Biochemist: The target is an Hpt domain-containing protein from Lachnospiraceae: MTEEMKRELEQAGIRTEQALERFMGNEMLLERFLKKFLDDPNYGKLMKAMEEGDPKRAFEAAHTLKGVAGNLSMEPLMDAAGRITEALRKDRWEEAEALKPRIRAVYEETAGALKRIF

The starting minibinder is: QDESSYADAFYLDDYADAYEEGMISREDFRRIVLKFAEFLKENAENEKERREIERSVERVFRRAGIPYRQ

The predicted pose of the binder on its target:
Amino acid sequence: MTEEMKRELEQAGIRTEQALERFMGNEMLLERFLKKFLDDPNYGKLMKAMEEGDPKRAFEAAHTLKGVAGNLSMEPLMDAAGRITEALRKDRWEEAEALKPRIRAVYEETAGALKRIF
Amino acid sequence: QDESSYADAFYLDDYADAYEEGMISREDFRRIVLKFAEFLKENAENEKERREIERSVERVFRRAGIPYRQ
């Protein structure tokens, strides 16, 4: 992983040094999991569940996406997914819907950075 | 009932893949997987999800041929 790649990841909100600590400093392993994230279905599942008005499936997708993002130190995405998770846990559907533009913007920035790098 | 579980979303088998490929040592495999398991349990919504994570960790260690609790 080049220094330029690390800078681009950091600009997208991925805390690379923090993530590397969990991977025991193994940059190749971190890179493998960052590439794997591009195939993660949970953002798509969240958007579909919200379009269909299905709070249970939306909660499951948001909760899982939060965990996936947290594992990779994608802090803006983890925070955005977490806010939707909490709104849905409290049965505040309109609040969750209002958060959709934010998570879309954050996801597109994070995934966009990964697509440019990998 | 469902083939997909909460734990499947976190790609734990990929750590065993990395170990088998020689990308990480036996000690690093243990430290990494246990650290991620703790993180995932802290994010878990309920005991069912925590149990799913624990079972998946045990399976991944067994697949790698590495003692889980040693």
């Amino acid at each position: 992983m080049t220094e330029e790649m690390k800078r681009e990841l950091e600009q997208a909100g991925i805390r690379t040094e923090q993530a590397l600590e969990r991977f025991m400093g193994n940059e190749m392993l971190l890179e493998r999991f960052l590439k794997k994230f591009l195939d993660d279905p949970n953002y798509g599942k969240l958007m579909k569940a919200m379009e269909e008005g299905d709070p249970k499936r939306a909660f499951e997708a948001a909760h899982t996406l939060k965990g996936v993002a947290g594992n990779l130190s994608m802090e803006p995405l983890m925070d955005a997914a977490g806010r939707i998770t909490e709104a849905l846990r409290k049965d505040r559907w309109e609040e969750a819907e209002a958060l959709k533009p934010r998570i879309r913007a954050v996801y597109e920035e994070t995934a966009g950075a990964l697509k440019r790098i990998f | 009932q469902d083939e997909s579980s909460y734990a499947d979303a976190f790609y734990l088998d990929d750590y065993a893949d990395a170990y088998e490929e020689g990308m990480i040592s036996r000690e690093d495999f243990r430290r990494i997987v246990l650290k991620f398991a703790e993180f995932l349990k802290e994010n878990a919504e309920n005991e069912k999800e925590r149990r799913e994570i624990e079972r998946s960790v045990e399976r991944v260690f067994r697949r790698a041929g590495i003692p889980y609790r040693q």

Structural biologist: All structures and binding effects here are computed predictions, untested by experiment.

Biochemist: What does E to R at position 49, in the binder's third helix, do?

Structural biologist: Predicted binding stays about the same. Glutamate hydrogen-bonds to target H63, whereas arginine only grazes target E60. Binder N43 gains a backbone hydrogen bond to that histidine, which may compensate. The starting design remains our template, the best design so far.

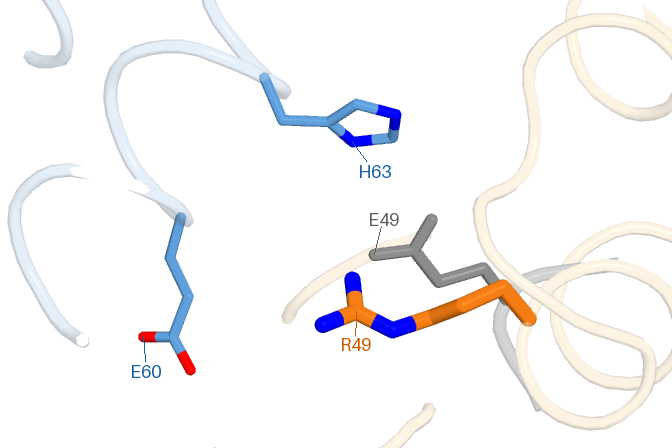
E to R at position 49 near target E60 and H63, with the old side chain gray, the new one orange and target residues blue. The close-ups each come from a single predicted structure, whose polar contacts are dashed; only those that persist from model to model count as bonds in the text.

Biochemist: And F to W at position 10, in a binder loop?

Structural biologist: Predicted binding is weaker, so the swap is dropped. Phenylalanine rests on target G67 and V68; tryptophan keeps G67 but trades V68 for N71. The larger ring may fit less well in this template.

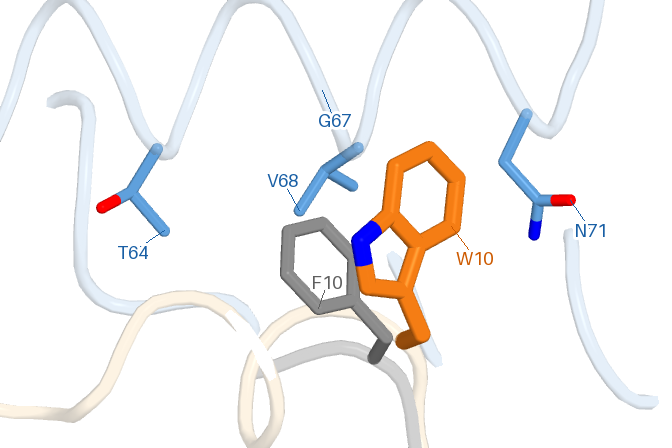
F to W at position 10, with target G67, V68 and N71.

Biochemist: What about R to K at position 31, in the second helix?

Structural biologist: There is little change in predicted binding. Both long, positive side chains lie against target M24, and the template keeps arginine.

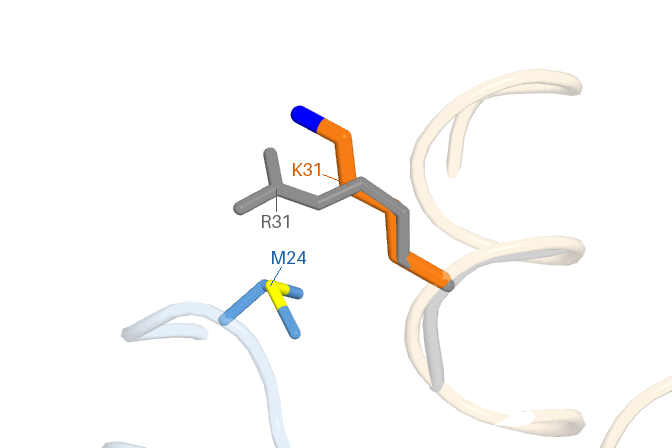
R to K at position 31, beside target M24.

Biochemist: How does E to W at position 21, in the first helix, fare?

Structural biologist: This mutant has weaker predicted binding. Glutamate forms a salt bridge with target R32, which tryptophan hardly reaches. Binder D14 picks up a bridge to that arginine, but apparently cannot make up for the lost pairing. Glutamate stays.

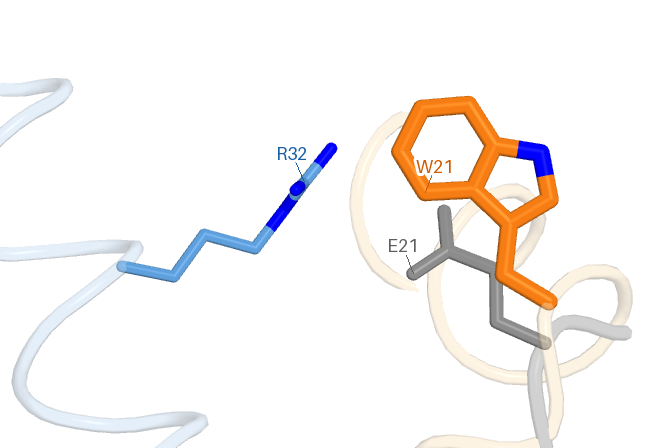
E to W at position 21, beside target R32.

Biochemist: In the same helix, what about D to Y at position 14?

Structural biologist: Predicted binding holds roughly level. Tyrosine gives up the salt bridge to target K36, but still touches F33 and K36 and adds R32. The ring's broader contact may offset the lost charge. The template is unchanged.

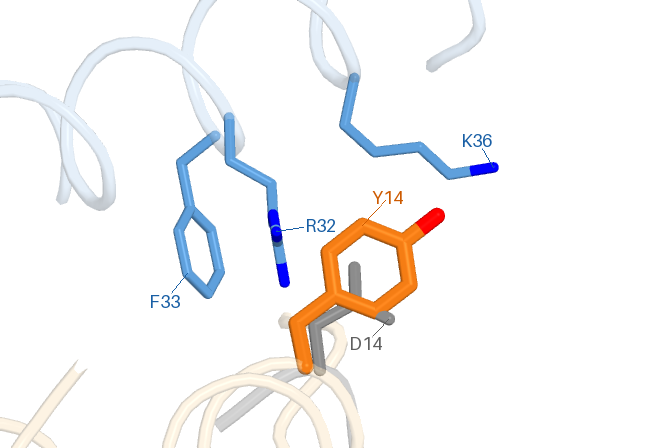
D to Y at position 14, with target R32, F33 and K36.

Biochemist: And R to Q at position 31?

Structural biologist: It makes little difference to predicted binding and is not kept. Neutral glutamine meets target M24 as arginine does, suggesting that this contact needs no positive charge.

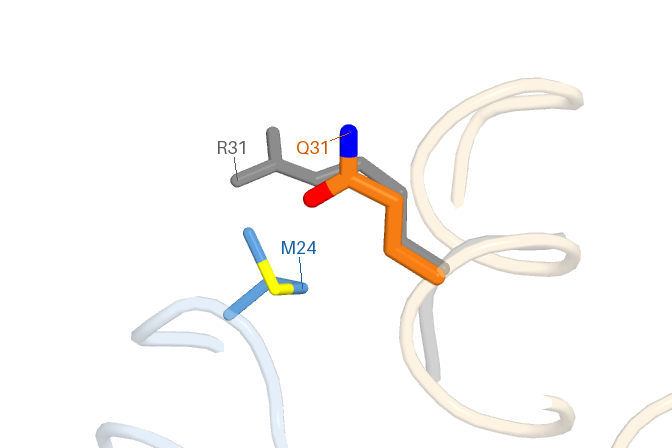
R to Q at position 31, beside target M24.

Biochemist: What happens with Y to F at position 15, in the first helix?

Structural biologist: Predicted binding is stronger, and this mutant becomes the template. Either ring sits against target F23, L29 and F33. That patch is hydrophobic, so removing the hydroxyl plausibly avoids the cost of burying a polar group. Binder Y11 also gains contact with target D40 and V68.

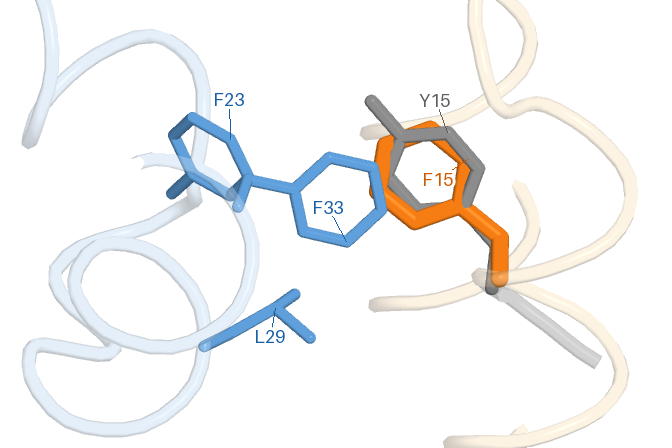
Y to F at position 15, with target F23, L29 and F33.

Biochemist: What about D to P at position 14 together with L to I at position 40, in the second helix?

Structural biologist: The pair gives weaker predicted binding, and neither is kept. Proline still touches target F33 but loses the K36 salt bridge, and binder Y11 loses its hydrogen bond to target D40. Position 40 only skims the target with either side chain. Proline lacks a backbone NH and may disturb the first helix, but the two swaps' effects cannot be separated.

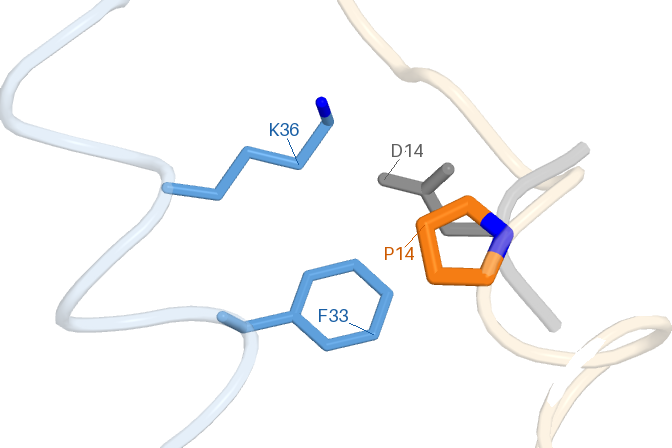
D to P at position 14, with target F33 and K36.

Biochemist: And F to W at position 39, in the second helix?

Structural biologist: Predicted binding is much as before. Phenylalanine covers target G67, G70 and N71, where the glycines leave room for a ring. Tryptophan keeps G70 and N71, reaches M78 and hydrogen-bonds to the G67 backbone, yet these additions bring no clear benefit. Phenylalanine stays.

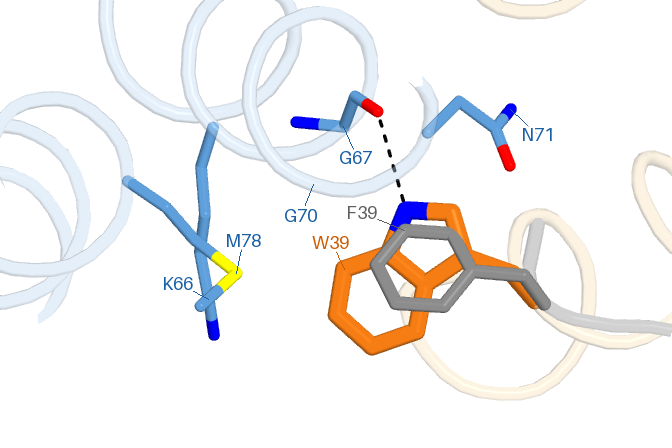
F to W at position 39, with target G67, G70, N71 and M78.

Biochemist: What about F to H at position 39 instead?

Structural biologist: Again predicted binding is similar, and the template stands. The smaller ring loses target G67, retains G70 and N71, and adds a hydrogen bond to N71. The site seems to accept several kinds of flat ring.

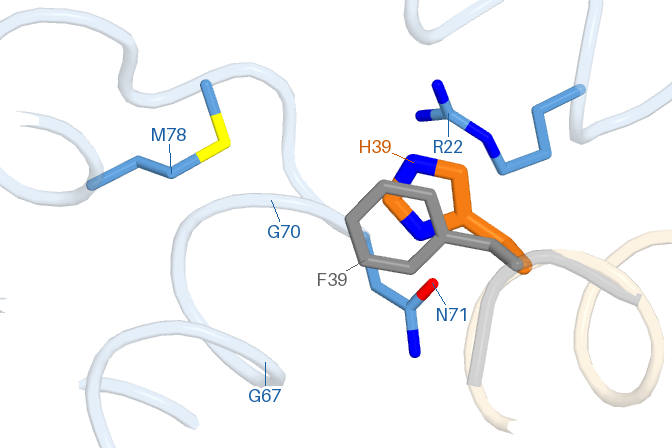
F to H at position 39, with target G67, G70 and N71.

Biochemist: How about D to S at position 28, earlier in that helix?

Structural biologist: Predicted binding hardly moves. Aspartate leans on target M24, while serine makes no lasting contact, so that interaction probably contributes little. The swap is not carried forward.

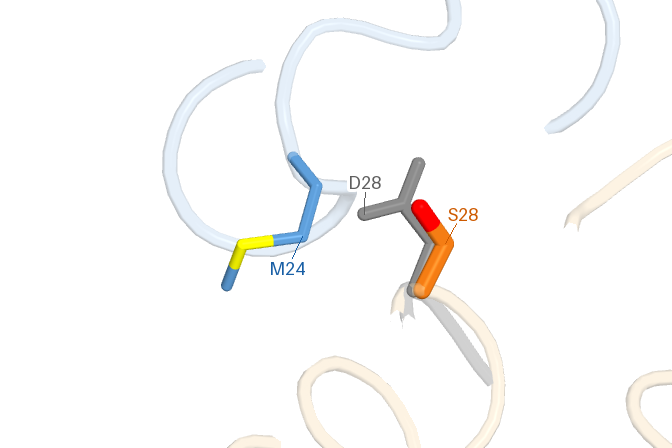
D to S at position 28, near target M24.

Biochemist: And E to Q at position 45, in the loop before the third helix?

Structural biologist: The mutant roughly matches the template in predicted binding and does not replace it. Glutamine keeps target F59 but loses H63 and the salt bridge to R89. The contacts don't explain why this costs so little.

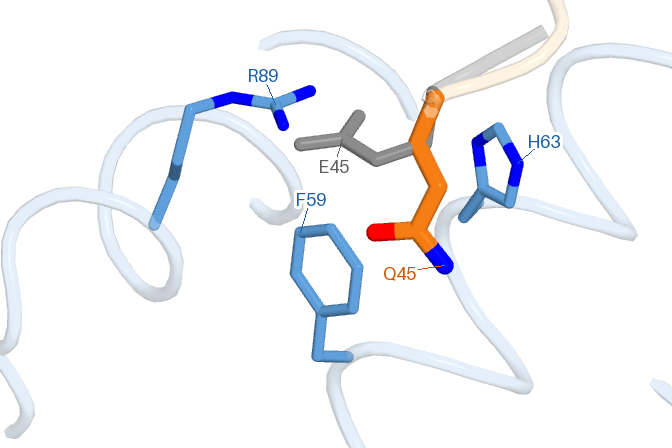
E to Q at position 45, with target F59, H63 and R89.

Biochemist: What comes of two loop swaps, E to H at position 3 and I to M at position 24?

Structural biologist: Together they make predicted binding stronger, and both enter the template. Histidine gives up a salt bridge to target R57 and only brushes N42 and K45. Flexible methionine settles against target L29, which branched isoleucine scarcely touches. Elsewhere, binder S4 and F36 gain backbone hydrogen bonds to target T64 and N71 respectively, and binder A18 meets target R32, though binder F15 loses target L29. The binder may sit better overall, but neither swap can be credited alone.

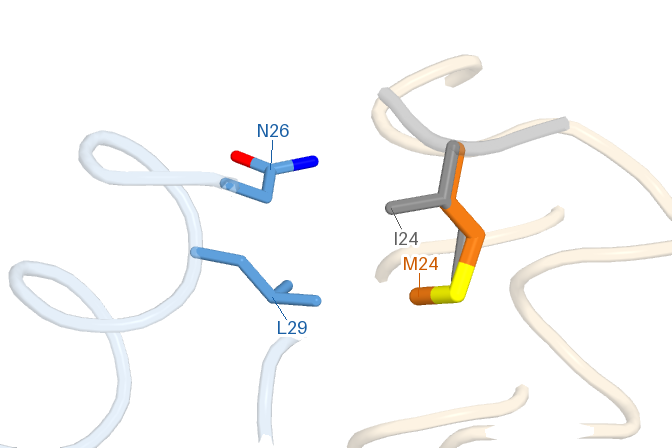
I to M at position 24, with target N26 and L29.

Biochemist: What about F to W at position 10 combined with F to V at position 39?

Structural biologist: Predicted binding comes out weaker, so both are dropped. At position 10, tryptophan keeps target V68 and exchanges N71 for L72. At position 39, phenylalanine spans target G67, G70, N71 and M78, while little valine reaches only N71. Binder S4 also loses its hydrogen bond to target T64. From this mutant alone, either swap could be responsible.

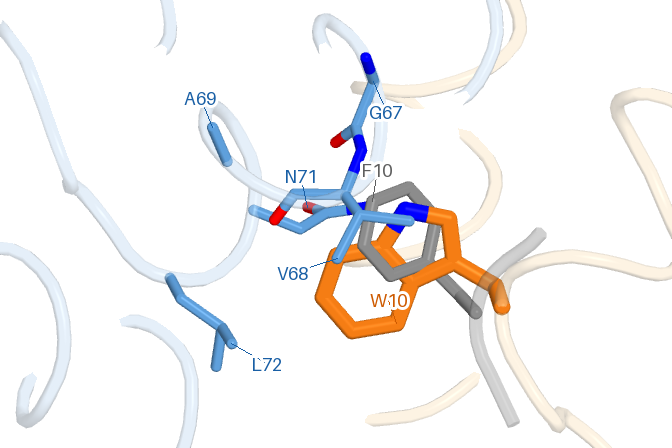
F to W at position 10, with target V68, N71 and L72.

Biochemist: And F to W at position 10 by itself, on this template?

Structural biologist: Predicted binding is about unchanged, and phenylalanine stays. Tryptophan loses target V68 and only grazes N71, so the contacts don't explain why this template tolerates it. The result does suggest that the preceding pair suffers from valine at position 39, alone or in combination with tryptophan.

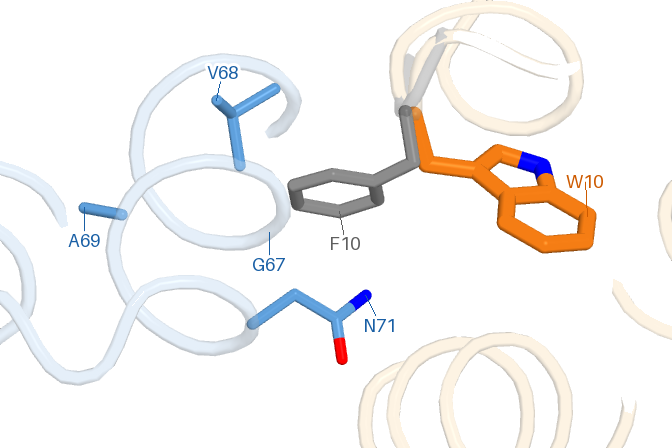
F to W at position 10, with target G67, V68 and N71.

Biochemist: How does R to K at position 31 behave on this template?

Structural biologist: It leaves predicted binding about where it is. Lysine again takes arginine's place against target M24, probably through a similar hydrocarbon stem. The template keeps arginine.

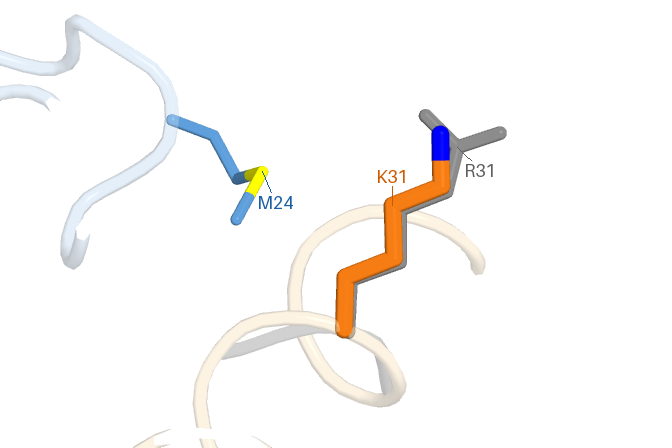
R to K at position 31, next to target M24.

Biochemist: What about Q to P at position 1, at the binder's N terminus?

Structural biologist: No real shift appears in predicted binding. Neither residue holds a contact with the target. Binder E49 loses its packing against target H63, apparently at little cost. The swap is not kept.

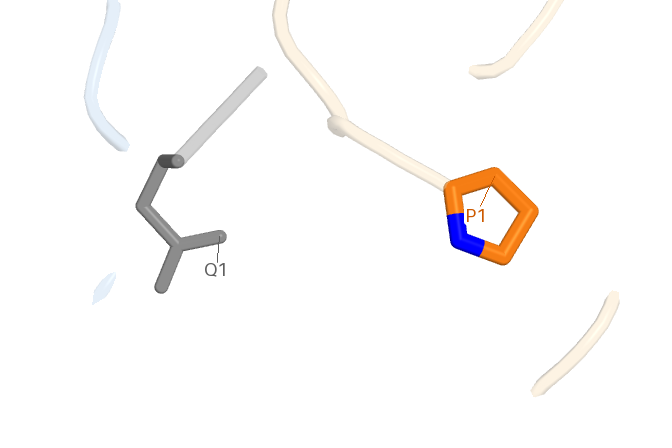
Q to P at position 1, with the old binder overlaid on the new pose and no target residue close enough to draw.

Biochemist: And R to K at position 31 with K to A at position 35, both in the second helix?

Structural biologist: Predicted binding is essentially the same, so the template stands. Position 31 still touches target M24, while alanine at position 35 loses most of lysine's contact with target R22. That contact pairs two positive side chains and may be worth little.

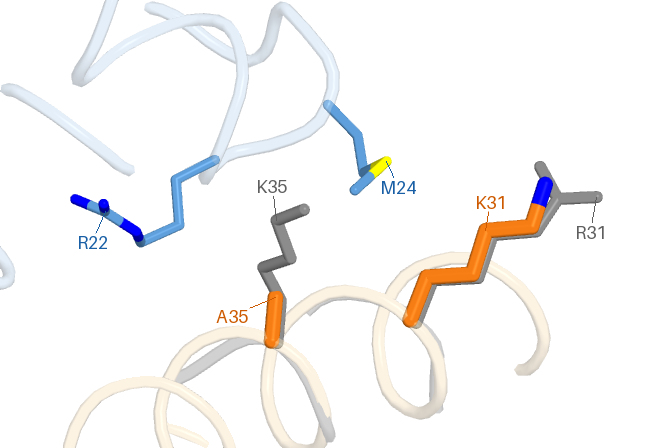
R to K at position 31 and K to A at position 35, with target R22 and M24.

Biochemist: Which design is best overall?

Structural biologist: The one carrying Y to F at position 15, E to H at position 3 and I to M at position 24. Its predicted binding is far stronger than the starting design's, and its interface is modelled with confidence. Its sequence is: QDHSSYADAFYLDDFADAYEEGMMSREDFRRIVLKFAEFLKENAENEKERREIERSVERVFRRAGIPYRQ

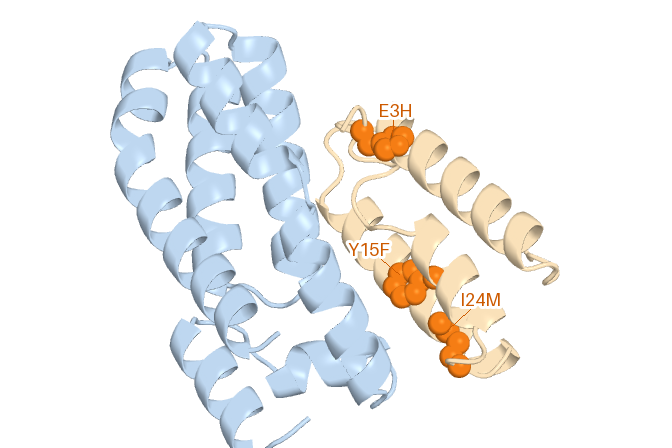
The whole final complex, with the target pale blue, the binder pale orange and side chains that differ from the start as orange spheres.

Biochemist: So what does this target want from a binder?

Structural biologist: The predictions favor an aromatic, largely hydrophobic core. Binder F15, better without a hydroxyl, meets target F23 and F33, with binder Y11, I32 and F36 sharing that patch. Binder F10 covers target V68, and a ring at position 39, whether phenylalanine, tryptophan or histidine, lies over target G70 and N71. Binder M24 against target L29 is favored together with binder H3.

Beside that core, they favor glutamate at position 21 facing target R32, while position 14 accepts aspartate or tyrosine against target K36. Binder positions 1, 28, 31, 35, 45 and 49 tolerate the swaps tried, so not every salt bridge or hydrogen bond appears essential. The predictions argue against tryptophan at position 21, proline at 14 paired with isoleucine at 40, and probably valine at 39. Tryptophan at position 10 is at best neutral.